# Fitting a minibinder to a DUF448 protein

The binder covers an arginine-rich surface of loops and short stretches of strand and helix on a DUF448 domain-containing protein from Brevibacterium. The sequence shown may be just one domain of that protein.

Target sequence: MCLACRKREPMSRLVRLAVVDESTPHIAVDGQRRLPGRGAWIHPDQRCVDSAVKRSAFRRALRTQAPAGAQLLDDIRRITESR

Starting minibinder, 94 residues: PPDEVILVFEREPTPAGHYFNILDAFKPDGTFLNQTDFGPDFTEKTLREMAEDMVDFVAEELGITGLDRDAVLRFLRRARREGLPRSTARIPVQ

Backbone model:
């Protein structure tokens, strides 16, 4: 399910996100689909990314206080552009 | 309001040869309620967290306050023990 539009999709059509919890927890793209813990999935589509930012959907989907940082948004954008 | 929630546990394969543990929830009529990804770890601690998260989600987001947590946990333990790619259970709402 896309965390932004909440449509059911094959996981192959979505990007997996996870919280990386080293010294400072942050939300990261799980490009190799192997990061541990709770995941959340989003369409690699700027409309879904913009909606998720506006509605704070990243934090809610991952049940985390970690922000959706600029690096995360750039990483998703790069995936969107490479399609 | 439904007197049951249908849970579907799936092991979603990855390109790296690992699996994600995915829990879907539906109303008895087939209406999709939620999908949660618990990652590749499938320990007893993870099962308890999954059960608590599902109960909390359906209560907070859907107003379904009586989902039987112990039944969810028993389902997840069975799913882990059996190791099937997909398992289904009807979980009562009390």
């Amino acid at each position: 399910m896309c965390l932004a539009c909440r449509k059911r999709e094959p996981m192959s059509r979505l990007v997996r996100l996870a919280v990386v919890d080293e010294s400072t927890p942050h939300i990261a793209v799980d490009g190799q689909r192997r990061l541990p813990g709770r995941g959340a999935w989003i369409h690699p589509d700027q409309r879904c990314v913009d909606s998720a930012v506006k509605r704070s959907a990243f934090r809610r989907a991952l049940r985390t206080q970690a922000p959706a940082g600029a690096q995360l948004l750039d990483d998703i954008r790069r995936i969107t552009e490479s399609r | 309001p439904p007197d049951e929630v249908i849970l579907v546990f799936e092991r979603e394969p990855t390109p790296a040869g690992h699996y994600f543990n995915i829990l879907d929830a539906f109303k008895p009529d087939g209406t999709f309620l939620n999908q949660t990804d618990f990652g590749p770890d499938f320990t007893e601690k993870t099962l308890r967290e999954m059960a608590e998260d599902m109960v909390d989600f359906v209560a907070e987001e859907l107003g379904i306050t009586g989902l039987d947590r112990d039944a969810v946990l028993r389902f997840l333990r069975r799913a882990r023990r059996e190791g099937l790619p997909r398992s289904t259970a009807r979980i009562p709402v009390q």

All structures and outcomes here are computed, and none has been checked by experiment. Each variant is made from the best design so far, called the current lead, and compared with it.

## 1. Which way does binding move with F32->M and D37->K?

Predicted binding deteriorates sharply. In the current lead, loop residue F32 rests against the target's M1 and R8. D37, on the binder's third strand, forms a salt bridge with target R16, a hydrogen bond with target W41 and a backbone hydrogen bond with target G39.

The variant has no reliably modelled bound position. A positive lysine facing R16 is a plausible cause, though the two replacements cannot be judged separately.

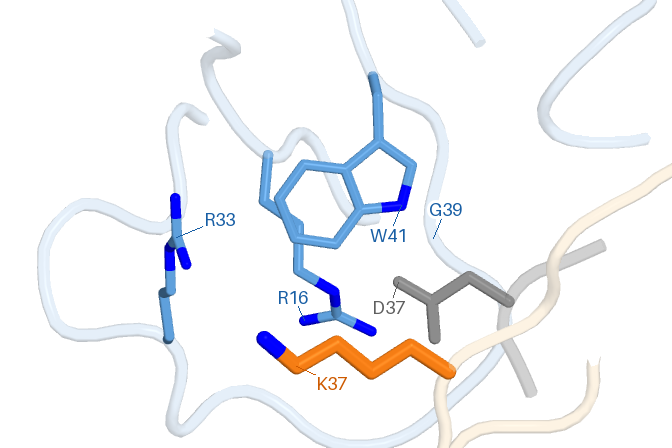
D37->K near target R16, R33, G39 and W41, with the old side chain in gray, the new one in orange and target residues in blue. These views use one predicted model apiece and draw its polar contacts as dashes; the text counts only contacts that most of the models share.

## 2. Is there any binding benefit from D37->N?

None: it is predicted to be a serious liability. Asparagine keeps roughly the shape of aspartate but lacks the charge for a salt bridge with target R16, and no convincing complex emerges. This suggests that the starting design, with its particular neighboring side chains, depends on that charge.

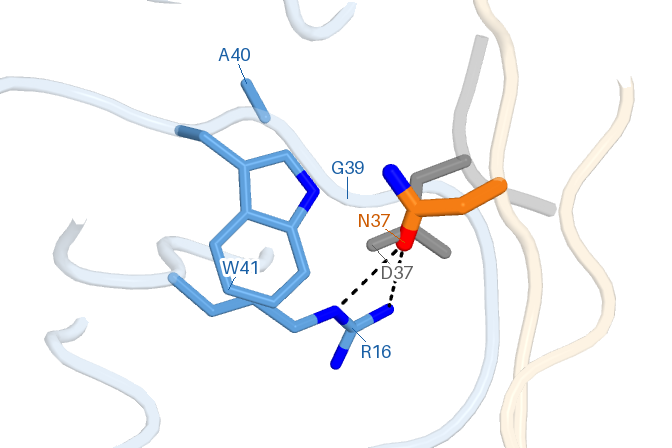
D37->N beside target R16, G39, A40 and W41.

## 3. Would F38->K strengthen the binder's grip?

No, the modelled grip is far weaker. F38, on the binder's third strand, only grazes the target's G37 and R38, yet with lysine there the binder cannot be placed with confidence. Repulsion from R38 could be responsible, as could the loss of a ring that supports the binder's own fold.

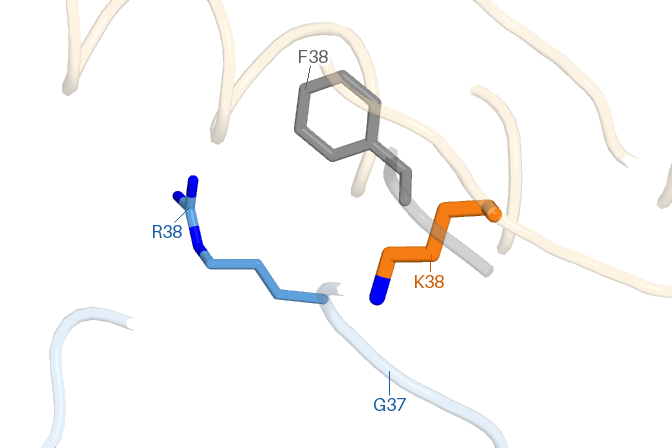
F38->K beside target G37 and R38.

## 4. Would D37->L with D53->E bind any differently from the current lead?

Yes, it is expected to bind much more weakly. Leucine cannot reproduce the polar side-chain bonds from binder D37 to target R16 and W41. On the binder's first helix, D53 forms a salt bridge with target R38, and glutamate keeps that charge on a longer arm. Leucine seems the likelier problem, but there is no dependable structure to inspect. The starting design remains the lead.

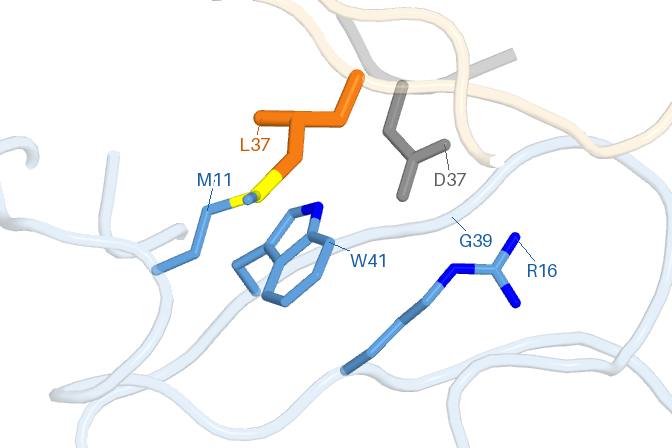
D37->L among target M11, R16, G39 and W41.

## 5. What are F20->L and D37->N likely to do to binding?

They are predicted to enhance it, and both are carried forward. On the binder's second strand, L20 lies against target R16, R33 and W41, as phenylalanine does before it. N37 trades the salt bridge to target R16 for a hydrogen bond, keeps the backbone pairing with target G39 and adds a hydrogen bond to that backbone. Target W41 now hydrogen-bonds to binder Q35 instead of position 37, and Q35 gives up its bond to target M1.

Since D37->N alone fares badly, L20 makes the difference when asparagine is present. Perhaps the smaller side chain lets N37 settle into place. L20 is never tested alongside aspartate.

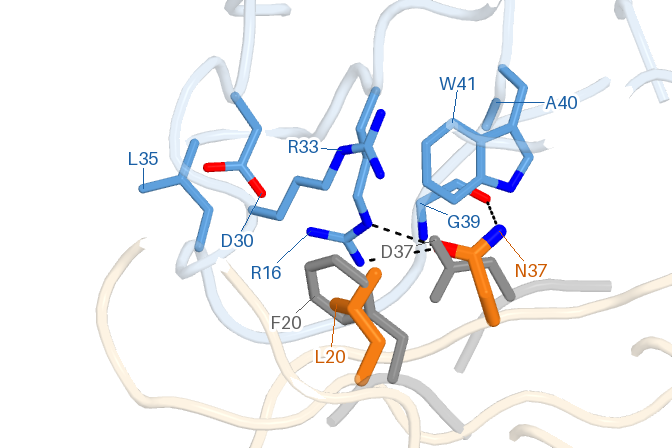
F20->L and D37->N with target residues including R16, R33, G39 and W41.

## 6. Do F32->N and F38->M reduce the binder's hold?

Yes, the computed hold is greatly reduced. N32 still meets target R8 and gains a backbone hydrogen bond to it, but loses target M1, while binder F26 also parts from R8. M38 keeps the contacts with target G37 and R38. Thinner nonpolar cover around M1 and R8 may explain the decline, although either replacement could contribute.

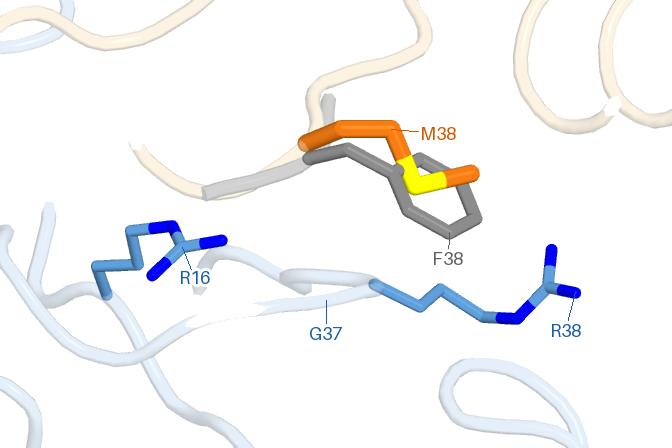
F38->M near target R16, G37 and R38.

## 7. In which direction, if any, does E52->D shift binding?

Predicted binding improves, and D52 joins the current lead. Neither side chain at this first-helix position makes lasting contact with the target. Next door, binder D53 shifts its packing from target R38 to R63, and binder P40 comes to rest on target R34. The effect appears indirect, and the contacts do not clearly explain it.

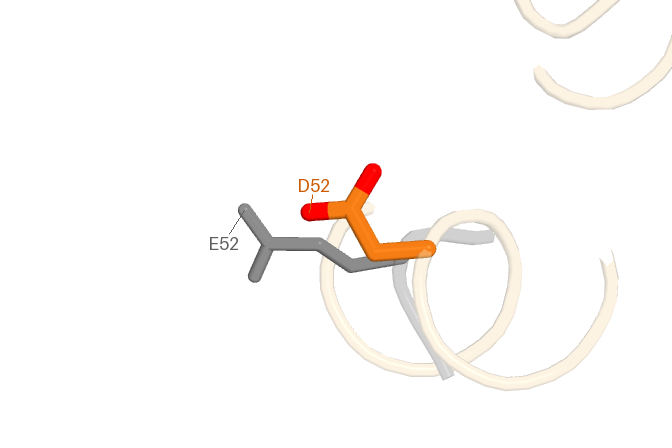
E52->D, with no target residue close enough to be drawn.

## 8. Does binding benefit from E60->W and L62->D?

Yes, there is a predicted benefit, and both replacements are kept. In the current lead, neither of these first-helix positions steadily engages the target. Afterwards D62 forms a salt bridge with target R6, while W60 just brushes target R60 and R63.

Elsewhere, binder D24 gains a salt bridge with target R8, N37 takes over the hydrogen bond to target W41, and Q35 returns to the backbone of target M1. Giving the arginines acidic partners is a plausible source of the gain, but neither replacement is tested alone.

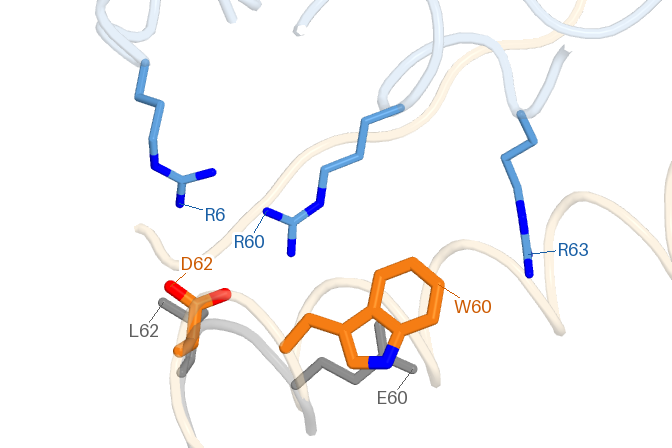
E60->W and L62->D with target R6, R60 and R63.

## 9. Would L20->V and D52->G tighten the grip on the target?

No, the predicted grip loosens greatly. L20 reaches target R16, R33 and W41, whereas the shorter V20 keeps no regular contact. G52 loses the slight touch of D52 on target R63, the binder shifts position, and its N37 loses the hydrogen bond to target W41. Valine may be too short for this patch, and glycine may also destabilize the helix.

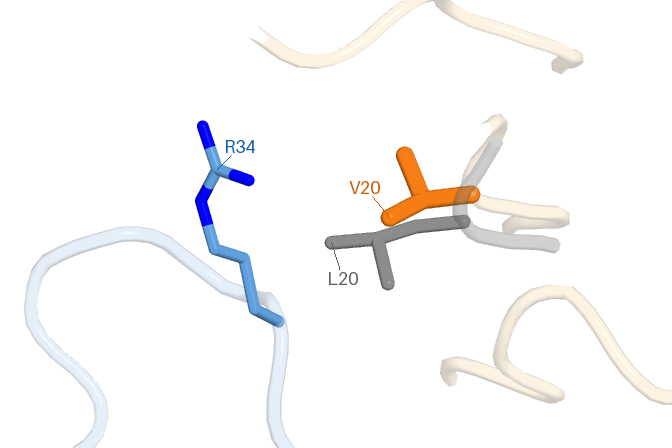
L20->V near target R34, with the old binder laid onto the new pose.

## 10. Would F38->K make the current lead bind differently?

Yes, far more weakly in the prediction. By now binder F38 sits against target G37 and R38, and lysine again leaves no trustworthy bound arrangement. The same result in two backgrounds suggests that a flexible, positive side chain is a poor substitute for this ring.

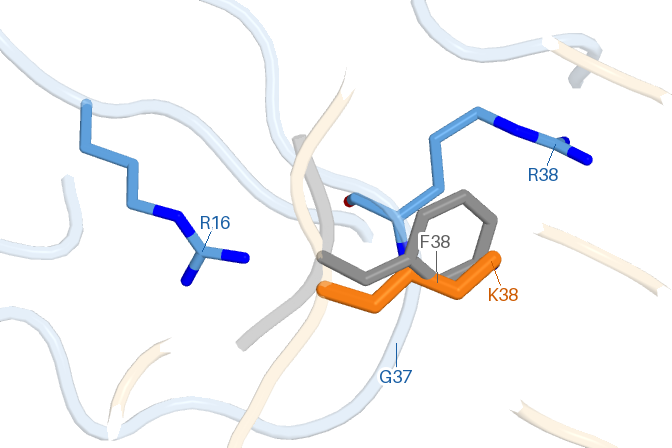
F38->K with target R16, G37 and R38.

## 11. What is the likely effect of F26->E and P40->F?

Binding is expected to diminish greatly. E26 replaces aromatic packing on target R8 with a salt bridge, and F40 extends the binder loop's contact from target R34 to L35 and P36. However, binder H18 loses target R34, L20 loses target R33, and N37 loses its hydrogen bond to target W41. The new contacts seem to come at the expense of more useful ones.

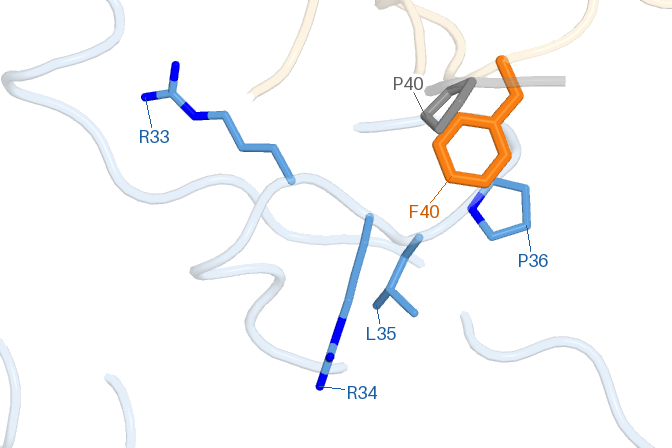
P40->F alongside target R33, R34, L35 and P36.

## 12. Does N37->V lessen how well the binder holds on?

Yes, the modelled hold is reduced. Valine preserves the backbone pairing with target G39 and still touches target W41, but cannot make asparagine's side-chain hydrogen bonds to R16, W41 and G39. Binder L20 also slips off target R16 and R33, and E12 off target M11. Valine suits a strand, but this site appears to need polar groups too.

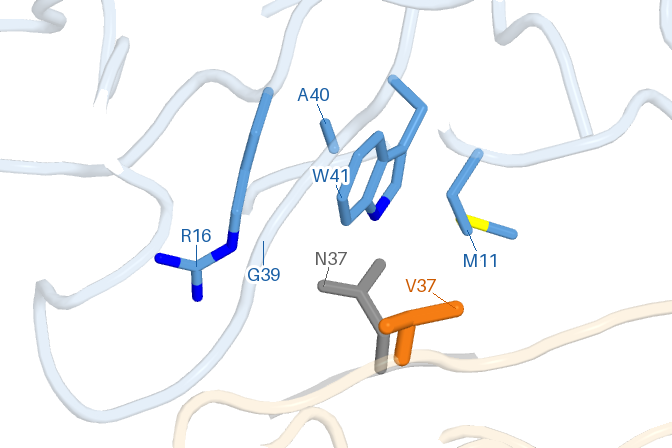
N37->V among target M11, R16, G39, A40 and W41.

## 13. Which way do N37->I and F38->Q take binding?

Computed binding deteriorates steeply. I37 leans on target M11 and W41 but loses all of asparagine's hydrogen bonds, including the backbone pairing with target G39. Q38 retains contact with target G37 and R38 and adds a hydrogen bond to the R38 backbone. Disrupted strand pairing is a reasonable explanation, though losing the binder's F38 ring may matter as well.

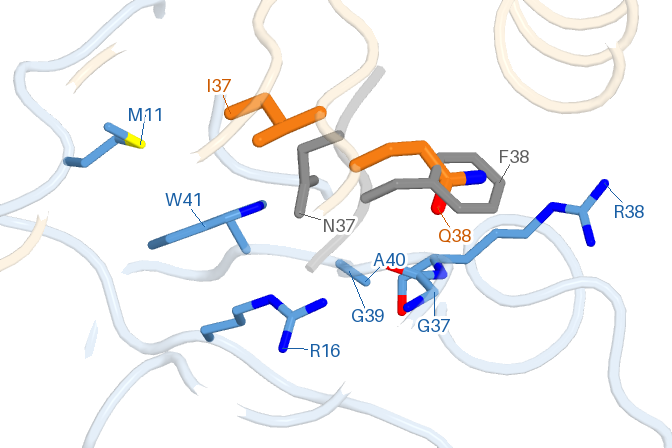
N37->I and F38->Q with target residues including M11, R16, R38, G39 and W41.

## 14. Is anything gained in binding from Q35->E and D56->E?

No, the pair is a large predicted liability. E35 keeps the hydrogen bond to the backbone of target M1 but no longer packs against that residue. E56, like D56, forms a salt bridge with target R63. Binder N37 loses its hydrogen bond to target W41. These modest changes do not fully explain so large a drop.

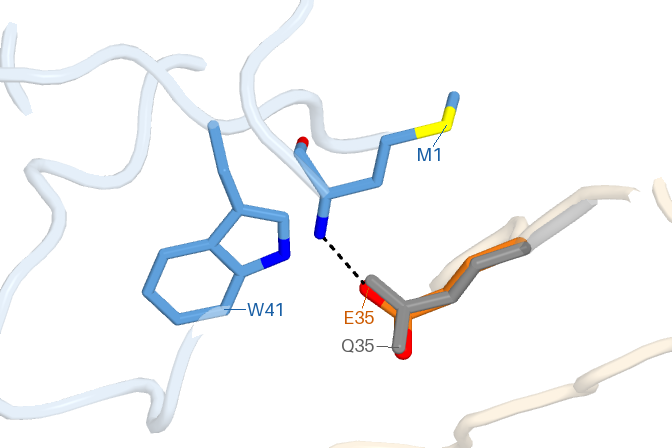
Q35->E beside target M1 and W41.

## 15. Would D24->Y and F32->L give a stronger grip?

No, the expected grip is much weaker. Y24 gives up the salt bridge to target R8 and finds no stable partner, while L32 keeps phenylalanine's contacts with target M1 and R8. Binder E61 gains a salt bridge to target R60, but N37 loses its hydrogen bond to target W41. The missing charge at position 24 is a likely contributor, though it is not isolated.

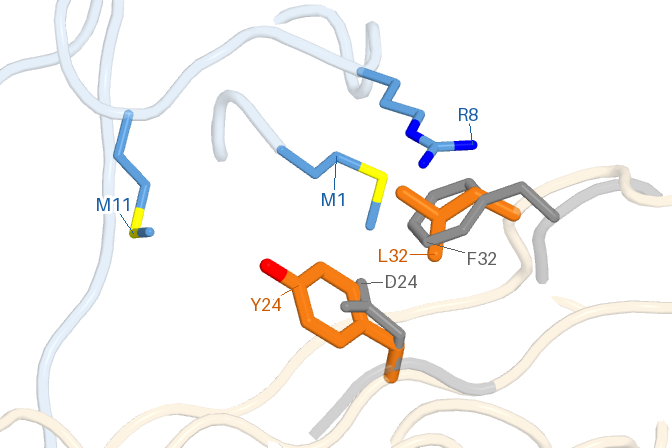
D24->Y and F32->L near target M1, R8 and M11.

## 16. Would H18->W leave binding any different?

Yes, predicted binding is far weaker. Both side chains at this second-strand position lie against target R34, but with tryptophan present, binder P40 loses its contact with that arginine. The larger ring may crowd the area, though the contacts alone hardly account for the size of the loss.

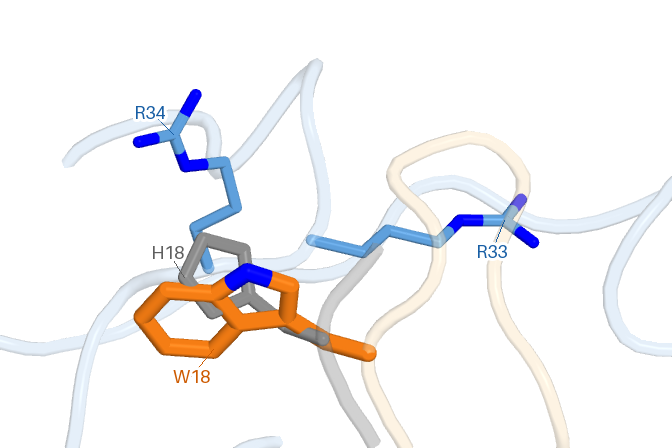
H18->W beside target R33 and R34.

## 17. What is N37->F likely to do to binding?

It is predicted to diminish it severely. F37 keeps the backbone pairing with target G39 and contact with target W41, but the side-chain hydrogen bonds to R16, W41 and G39 disappear. The binder's first helix also rearranges its contacts with target R63. As with valine, nonpolar contact seems unable to replace the polar network.

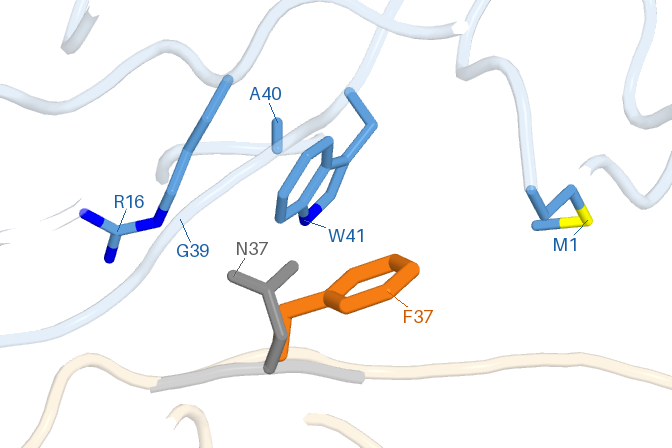
N37->F among target M1, R16, G39, A40 and W41.

## Which design comes out best?

The best is variant 8, which carries F20->L, D37->N, E52->D, E60->W and L62->D. Its predicted binding is far better than that of the starting design, and its interface is modelled with confidence.

Final sequence: PPDEVILVFEREPTPAGHYLNILDAFKPDGTFLNQTNFGPDFTEKTLREMADDMVDFVAWEDGITGLDRDAVLRFLRRARREGLPRSTARIPVQ

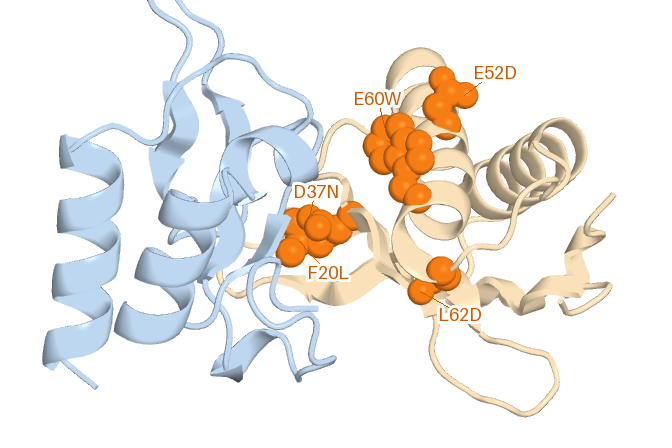
The whole final complex, with the target in pale blue, the binder in pale orange and side chains that differ from the start as orange spheres.

## What does this target want from a binder?

The predictions favor a binder whose backbone pairs with target G37 and G39, with a small polar side chain at binder position 37 to engage target R16 and W41. Asparagine does best there when accompanied by L20; with F20, aspartate is preferred. Every variant with lysine or a nonpolar residue at 37 fares worse.

Around this center, the favored design keeps F38 against target G37 and R38, H18 and P40 against target R34, and F26, F32 and Q35 over the target's M1 and R8. Acidic residues meet the surrounding arginines: binder D24 pairs with target R8, D53 with R38 and R63, D56 with R63, and E61 and D62 with R6. Many of these positions are changed only in pairs or not at all, so their individual worth is uncertain.

The predictions argue against lysine at binder position 38, tryptophan at 18 and, less certainly, shortening L20. They also disfavor gaining a salt bridge or a broader contact at the cost of the packing and hydrogen bonds around the binder's L20 and N37.